The target is a DUF3108 domain-containing protein from Gammaproteobacteria.

Target sequence: MAYSSPKQALHFKNSKPLRAIWLSLSLATLLASANAVAGGEPAPEVAPDVNLKPYRATYRIAKDGMVAEVKRELQQVSGERWQLSDSARILFFSLKESADVQLRDRRITPLNYRYRQGPGKKRDQDIHYDWDSATARVELDDKTRTVELGEPSYDRLSLQLQLRLDLLTGQLEQPQSYRLVDRGRIKHYRIEKIEEEILSIGKRQIQTVKLRQQSEGKDKETFIWAAPDLDYLIVKIVHEDDDERYEMRLESASLSPARD

Starting minibinder sequence: DKEKEWAKLFAEFLENNLTIDEFFIEFIKNGHTPEEFIILMKALHIPFMYDAFMSGSSPSGFSYFFDDDDDDDDDDDD

In silico complex, binder last:
């Protein structure tokens, strides 16, 4: 029997050994320059004008011979309004996810969040933030809830925007805590920088910082690698459960030039 | 063609709260193969992995699609 009752996870206990981890096909990711700056310790980034830069990226998820690409886009819609979105397809499964946010003074304020997963609508979610009342209306599977917000609170896409800003401004030199609105609940994550690491993406060597993300009191961990030379774009995510290890890697990215 | 048929069967599977075994039986009855079912189940794992990356938590595998009342509501809203 290749599987068990409905209460059993689809998760195959004897998933392939780590030696079978698929590396993404290399694309010509232009990662020009980790300039080694000779000199004293890196100057703390004097809080320059921090601007997000629009980008497109493709990430790759692989498991048991199946491969899916996740296409991610960050775009400035107007003024202080930005949208981060993901989309992916495999066979007839599709997912789309987007967050509309305001960026002001290095702070992401979420405005709307949307998740769609087909076929069906069982996992569909909308979040509508109302910061005047400090609440969010969460629509999930034909149910609606009101969640009280703390300042700040994020959905899982807008959290990644704030994380990137926190990396850009040096806040992750100390552990940071984030509040997440997810499926009608408030969840708390602690994120800390634990090391620096060079990753091979295709044929390129990319300098990264490795972050650990933990839920309170859980044995499960997520590791995130972000590349300073790509304005701290995420390059790799690994989620580890006792029985399984899941990996998503950057395949390609196209960013606006940060500086002349 | 086949993907549309599979999508329809999968939607019915969700709508009728079938077990995996019941879904497999319906899949075969509609003229598909066990090998094709394995492909479908492997592909279904990808949305799980995406959700795990984005939420930082692992939903309990296949229950990700079934449990209207339980998945995230069992975390402690009361």
């Amino acid at each position: 029997m290749a599987y068990s009752s409905p209460k059993q996870a689809l998760h195959f206990k004897n998933s392939k050994p780590l030696r079978a981890i698929w590396l993404s096909l290399s694309l010509a990711t232009l990662l020009a320059s980790a300039n080694a700056v000779a000199g004293g310790e890196p100057a703390p980034e004097v809080a320059p004008d921090v601007n997000l830069k629009p980008y497109r990226a493709t990430y790759r998820i692989a498991k048991d011979g199946m491969v899916a690409e996740v296409k991610r886009e960050l775009q400035q819609v107007s003024g202080e309004r930005w949208q981060l979105s993901d989309s992916a397809r495999i066979l007839f499964f599709s997912l789309k996810e987007s967050a509309d946010v305001q960026l002001r003074d290095r702070r992401i304020t979420p405005l709307n969040y949307r998740y769609r997963q087909g076929p069906g609508k069982k996992r569909d979610q909308d979040i509508h933030y109302d910061w005047d009342s400090a609440t969010a209306r969460v629509e999930l599977d034909d149910k609606t809830r009101t969640v009280e917000l703390g300042e700040p609170s994020y959905d899982r896409l807008s959290l990644q925007l704030q994380l990137r800003l926190d990396l850009l401004t040096g806040q992750l030199e100390q552990p940071q805590s984030y509040r997440l609105v997810d499926r009608g609940r408030i969840k708390h994550y602690r994120i800390e920088k634990i090391e620096e690491e060079i990753l091979s993406i295709g044929k390129r060597q990319i300098q990264t910082v490795k972050l650990r993300q933990q839920s309170e009191g859980k044995d499960k961990e997520t590791f995130i690698w972000a590349a300073p030379d790509l304005d701290y774009l995420i390059v790799k995510i690994v989620h580890e459960d006792d029985d399984e290890r899941y990996e998503m890697r950057l395949e390609s990215a196209s960013l606006s030039p940060a500086r002349d | 063609d086949k993907e549309k048929e599979w999508a329809k069967l999968f939607a019915e599977f969700l709508e009728n709260n079938l077990t995996i075994d019941e879904f497999f039986i319906e899949f075969i009855k509609n003229g598909h193969t066990p090998e094709e079912f394995i492909i479908l189940m492997k592909a279904l794992h990808i949305p799980f992995m995406y959700d795990a990356f984005m939420s930082g938590s692992s939903p309990s595998g296949f229950s990700y699609f079934f449990d209207d009342d339980d998945d995230d509501d069992d975390d402690d809203d009361d």

All structures and outcomes here are computed predictions, and none rests on a binding measurement.

## Variant 1: Ala52→Phe

Ala52→Phe ranked lower than the starting design, which remained the template, the design on which each mutation was made. Ala52, in the binder's third helix, had rested against target His239. With phenylalanine there, the binder could not be placed reliably, which suggests that the site lacked room for a large ring.

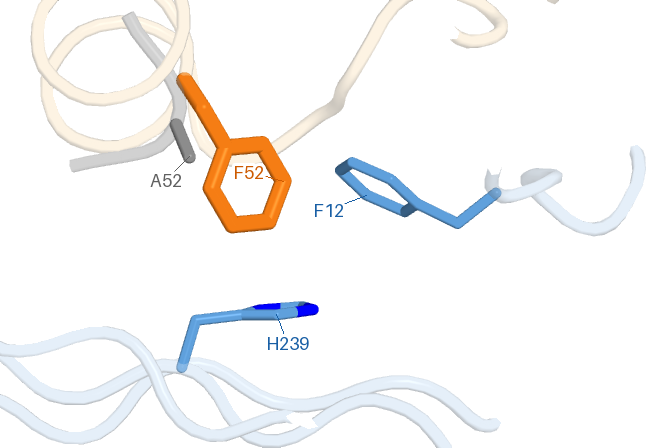
Ala52→Phe with target Phe12 and His239, showing the old side chain in gray, the new one in orange and target residues in blue. Here and below, any dashes link polar atoms that lie close in one sampled model; the text follows the consensus of the predictions, so the two can differ.

## Variant 2: Asp76→Ile

Asp76→Ile scored about level with the template and was not kept. In the binder's acidic tail, aspartate had no stable partner, whereas isoleucine lay against target Ile186 and Lys187. That gain may have been offset elsewhere, as binder Ser58 lost its hydrogen bond to target His239.

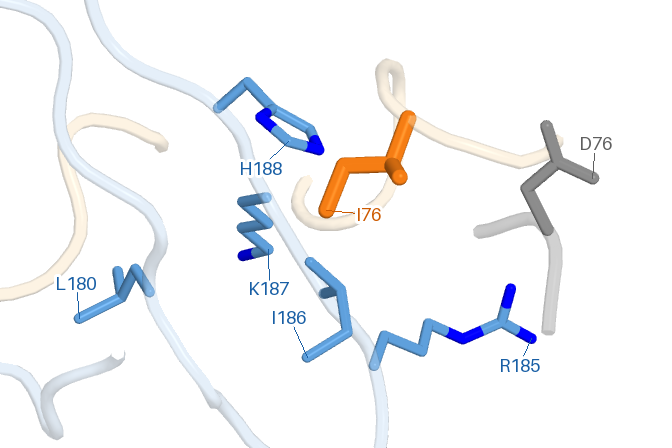
Asp76→Ile with target Arg185, Ile186 and Lys187, the old binder overlaid on the new pose.

## Variant 3: Met41→Val

Met41→Val left the ranking essentially unchanged, so methionine stayed. Neither side chain engaged the target consistently from this third-helix position. Some contacts elsewhere dropped away at no evident cost, including that of binder Leu40 with target Phe93.

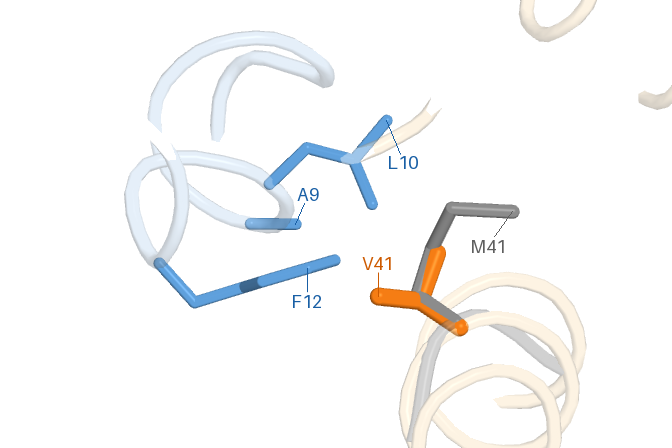
Met41→Val with target Ala9, Leu10 and Phe12.

## Variant 4: Phe24→Gln

Phe24→Gln ranked alongside the template and was set aside. This position in the binder's second helix made no lasting target contact as either an aromatic or a polar residue, which probably explains its tolerance.

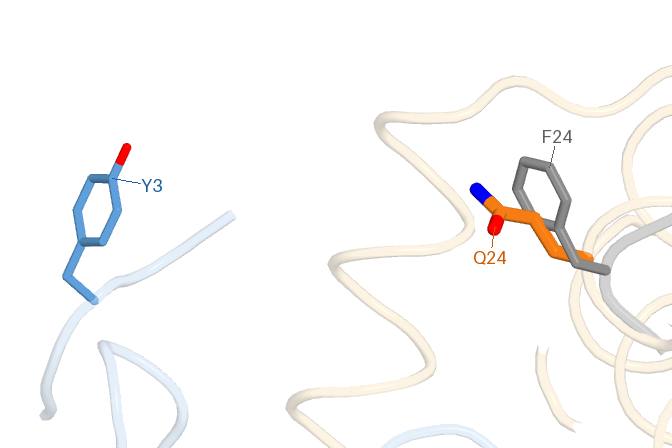
Phe24→Gln with target Tyr3.

## Variant 5: Ile39→Leu

With Ile39→Leu, the design scored much as before, and the template stood. Isoleucine in the binder's third helix had only grazed target Met66 and Leu91, while leucine settled against Met66. This small rearrangement of hydrophobic surface was apparently too minor to matter.

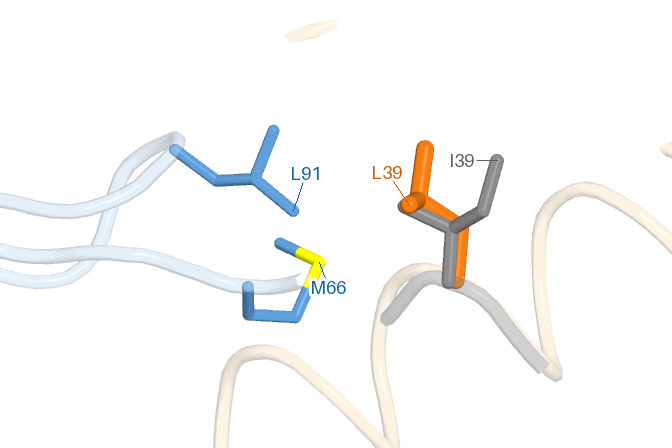
Ile39→Leu with target Met66 and Leu91.

## Variant 6: Ser58→His

Ser58→His roughly tied with the template and was not adopted. From a binder loop, serine had hydrogen-bonded to target His239 and Asp241. Histidine kept the Asp241 bond and leaned on target Tyr246 as the binder shifted, seemingly an even trade of a polar contact for ring packing.

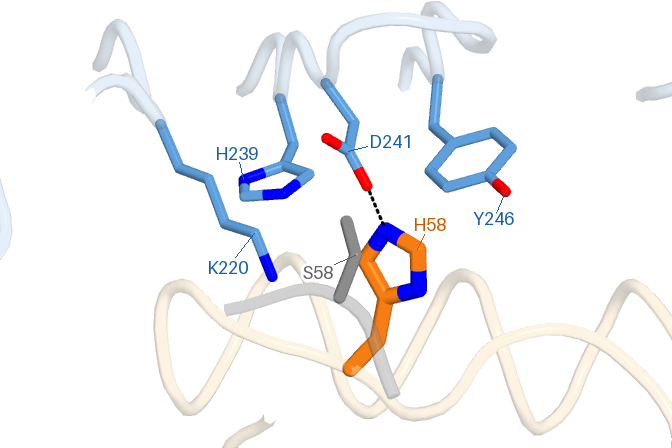
Ser58→His with target His239, Asp241 and Tyr246.

## Variant 7: Asp74→Gln

Asp74→Gln made no appreciable difference to the ranking and was dropped. The tail aspartate had merely brushed target Arg185, and glutamine found no regular partner, so this particular charge appeared dispensable.

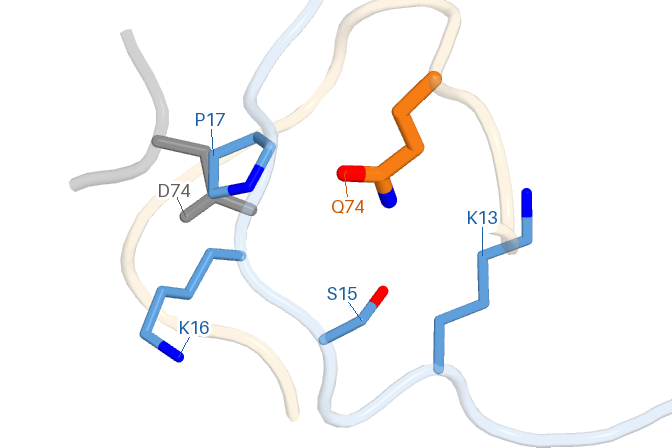
Asp74→Gln with target Lys13 and Lys16, the old binder overlaid on the new pose.

## Variant 8: Ile20→Lys

Ile20→Lys ranked higher and became the new template. Neither residue, in the binder's second helix, made sustained contact with the target. Elsewhere, binder Asp68 lost both a salt bridge to target Lys122 and a like-charge approach to target Asp141. These contacts do not clearly explain the gain, although lysine might suit a solvent-facing position better than isoleucine.

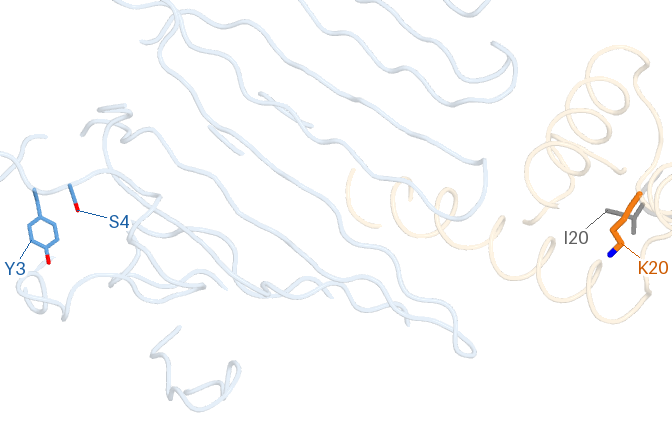
Ile20→Lys with target Tyr3 and Ser4.

## Variant 9: Lys42→Leu

Lys42→Leu scored below the template and was discarded. Lysine in the binder's third helix had lain against target Asp64 and Met66, which leucine scarcely reached. Lysine probably suited this pair because its long hydrocarbon stem can meet methionine while its positive tip complements aspartate.

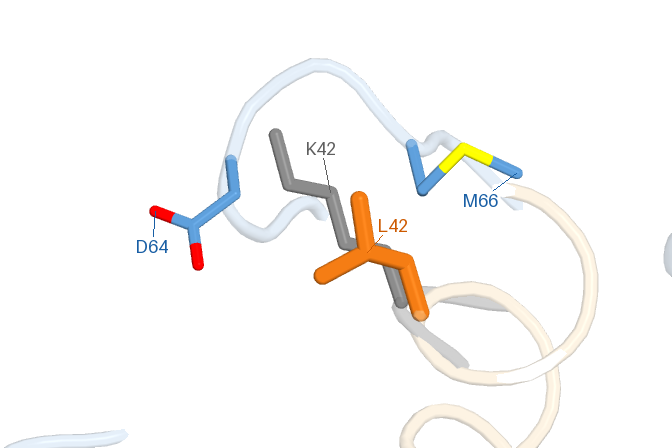
Lys42→Leu with target Asp64 and Met66.

## Variant 10: Asp72→Tyr

Asp72→Tyr ranked on a par with the template, which was retained. The tail aspartate had no persistent contact, while tyrosine rested against target Arg183. Aromatic rings often pair well with arginine, but such a contact may be worth little on a presumably mobile tail.

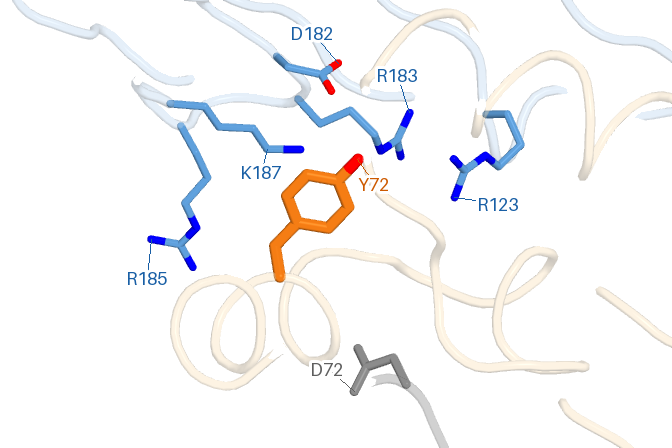
Asp72→Tyr with target Asp182, Arg183 and Arg185, the old binder overlaid on the new pose.

## Variant 11: Leu14→Ala

Leu14→Ala scored about the same as the template and was not carried forward. Leucine in the binder's first helix had skimmed target Pro119 and Gly120, and alanine made similarly faint contact with target Lys122. The larger side chain seemed to contribute little at this edge of the interface.

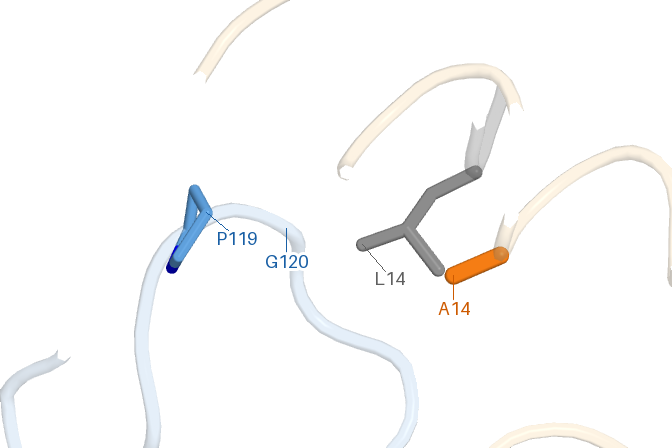
Leu14→Ala with target Pro119 and Gly120.

## Variant 12: Phe10→Tyr

Phe10→Tyr scored far above the template and was carried forward together with Lys20. In the binder's first helix, tyrosine kept the contacts that phenylalanine had made with target Phe92, Phe93 and Pro119, a patch well suited to an aromatic ring. The added hydroxyl showed no hydrogen bond to the target.

The differences lay elsewhere. Binder Glu3 gained a hydrogen bond to the backbone of target Phe92, and binder Trp6 and Pro47 met target Leu91 and Gln117, respectively, while binder Ser58 and Tyr64 lost contacts. The benefit may therefore have been indirect, through better seating of the first helix.

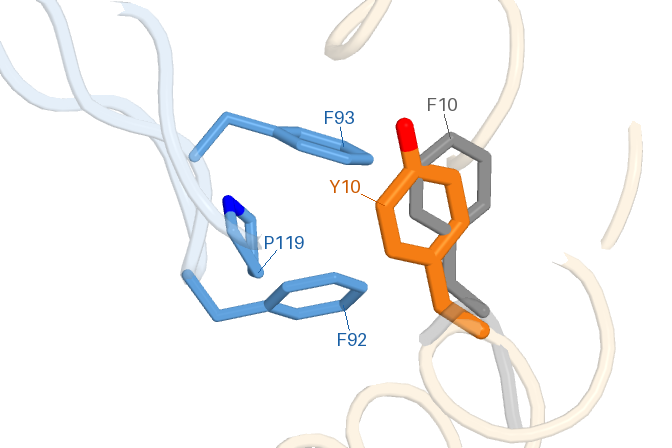
Phe10→Tyr with target Phe92, Phe93 and Pro119.

## Variant 13: Phe53→Val

Phe53→Val ranked lower than the updated template and was rejected. From the binder's third helix, phenylalanine had spanned target strand residues Ile61, Ile237, His239, Tyr246, Glu247 and Met248. Valine no longer reached Ile61 or His239. Nearby binder residues picked up contacts, but these apparently could not replace the reach of the ring.

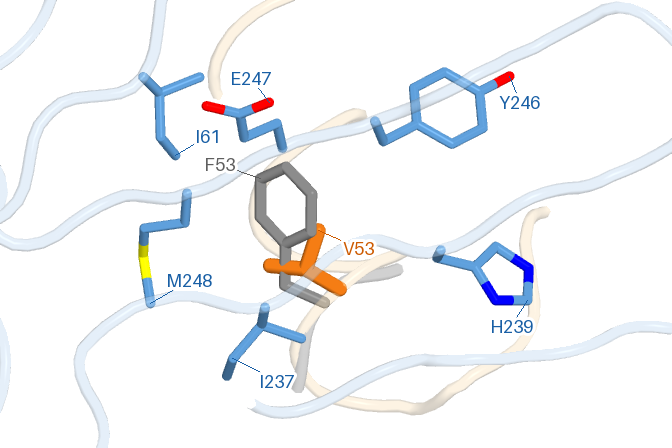
Phe53→Val with target Ile61, Ile237, His239, Tyr246, Glu247 and Met248.

## Variant 14: Lys42→Leu

Made this time on the template containing Tyr10, Lys42→Leu ranked far lower, and lysine stayed. Leucine held on to target Met66 but lost Asp64, and the hydrogen bond from binder Glu3 to target Phe92 disappeared. In both backgrounds leucine had weakened the contact with Asp64, suggesting that hydrophobic character alone was insufficient here.

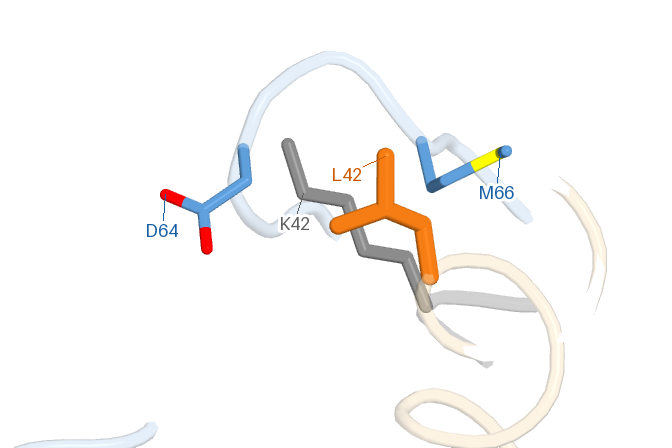
Lys42→Leu with target Asp64 and Met66.

## Variant 15: Met54→Thr

Met54→Thr scored far below the template and was not kept. Methionine had extended from the binder's third helix to Arg156, Leu157 and Gln160 on a target helix, whereas threonine reached only Arg156. The binder moved, and its Ser55 lost hydrogen bonds to target Arg156 and Asp182. The long, flexible side chain probably helped hold its polar neighbour in place.

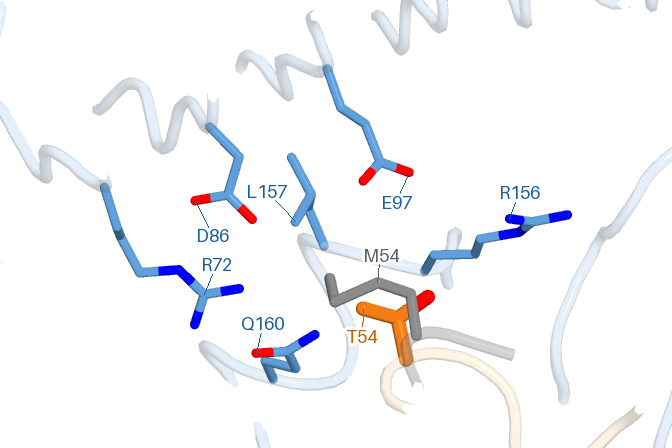
Met54→Thr with target Arg156, Leu157 and Gln160.

## Variant 16: Glu15→Asp

With Glu15→Asp, the design ranked much lower, leaving the template unchanged. Neither residue in the binder's first helix had a stable target partner, so direct contacts do not explain the drop. Binder Leu14 and Asn17 gained contacts with target Lys122, while binder Glu3 lost its bond to target Phe92. Aspartate favors helices less than glutamate does and may have disturbed this one.

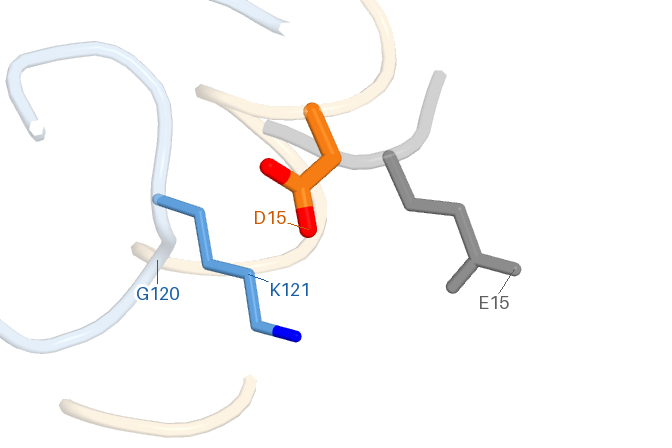
Glu15→Asp with target Gly120 and Lys121, the old binder overlaid on the new pose.

## Variant 17: Ala43→Ser

Ala43→Ser fell far below the template and was discarded. Both residues sat against target Ile90, Leu91 and Phe93 from the binder's third helix, but with serine the binder shifted, and its Ser57 and Pro59 lost contacts with target His239 and Tyr246, respectively. A likely cause was the cost of burying a hydroxyl among nonpolar side chains.

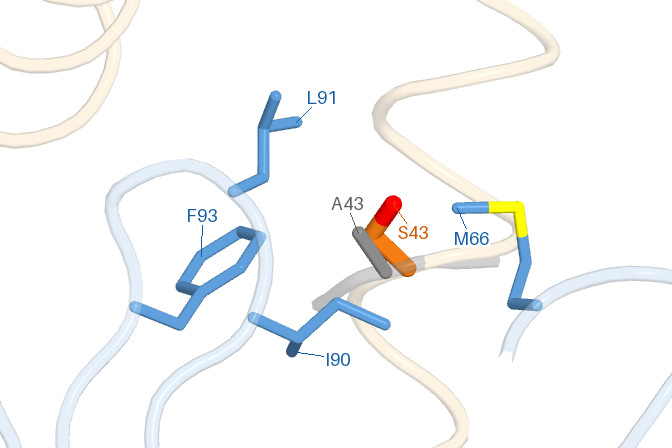
Ala43→Ser with target Ile90, Leu91 and Phe93.

## Variant 18: Met49→Glu

Met49→Glu ranked far lower than the template and was rejected. Methionine in the binder's third helix had nestled against target Ile61, Lys63 and Tyr246. The glutamate variant gave no trustworthy model of the complex, so its contacts are unknown. Despite the nearby lysine, the site probably needed nonpolar packing more than a negative charge.

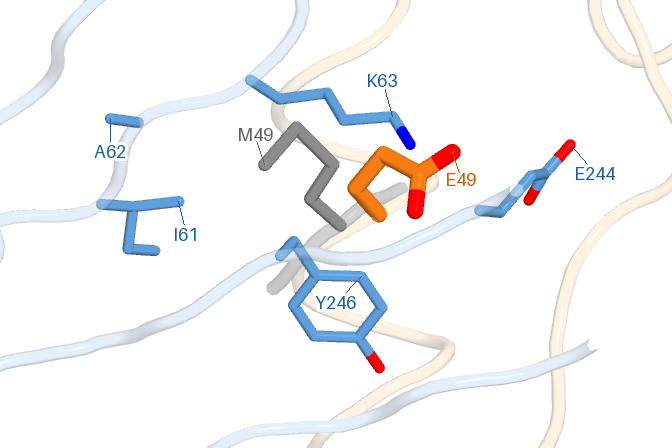
Met49→Glu with target Ile61, Lys63 and Tyr246.

## The resulting design

The best design overall carried Phe10→Tyr + Ile20→Lys. It ranked far higher than the start, and its interface was predicted with confidence.

Final sequence: DKEKEWAKLYAEFLENNLTKDEFFIEFIKNGHTPEEFIILMKALHIPFMYDAFMSGSSPSGFSYFFDDDDDDDDDDDD

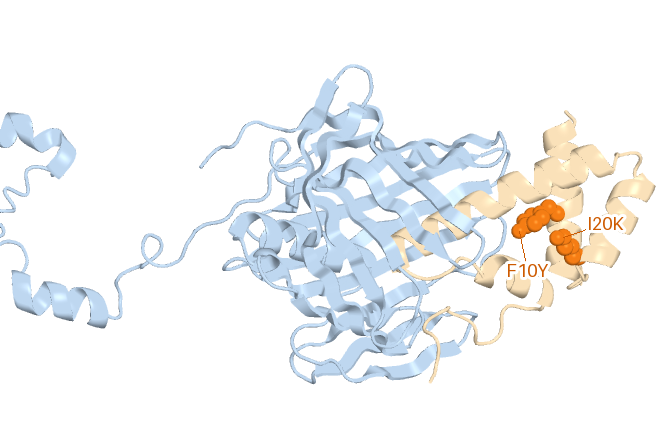
The final complex, with the target in pale blue, the binder in pale orange and the side chains from Phe10→Tyr + Ile20→Lys as orange spheres.

## What this target wants from a binder

The predictions favor an interface carried mainly by the binder's third helix. It called for small residues at Ala43, which faced a nonpolar patch, and at Ala52. Longer hydrophobic side chains were preferred at Met49 and Phe53 against the target's strands and at Met54 against its helix, while lysine suited position 42 beside target Asp64 and Met66.

Modelled polar contacts accompanied this packing, although these positions were never mutated. Binder Tyr50 hydrogen-bonded to target Asp86 and Glu97, binder Asp51 formed salt bridges with target Arg123 and Arg156, and binder Ser55 hydrogen-bonded to target Arg156 and Asp182.

On the binder's first helix, the predictions favor tyrosine at position 10, with Glu3 and Trp6 alongside it on the target loop at Leu91 and Phe92. Away from direct contact, they favor Lys20 and Glu15 in the binder. Its acidic tail reached target Arg185 and Lys220, but single mutations there changed little.

The changes to avoid, by these predictions, are adding bulk at binder position 52, polarity at 43 or negative charge at 49, and shortening the side chains at 15, 42, 53 or 54.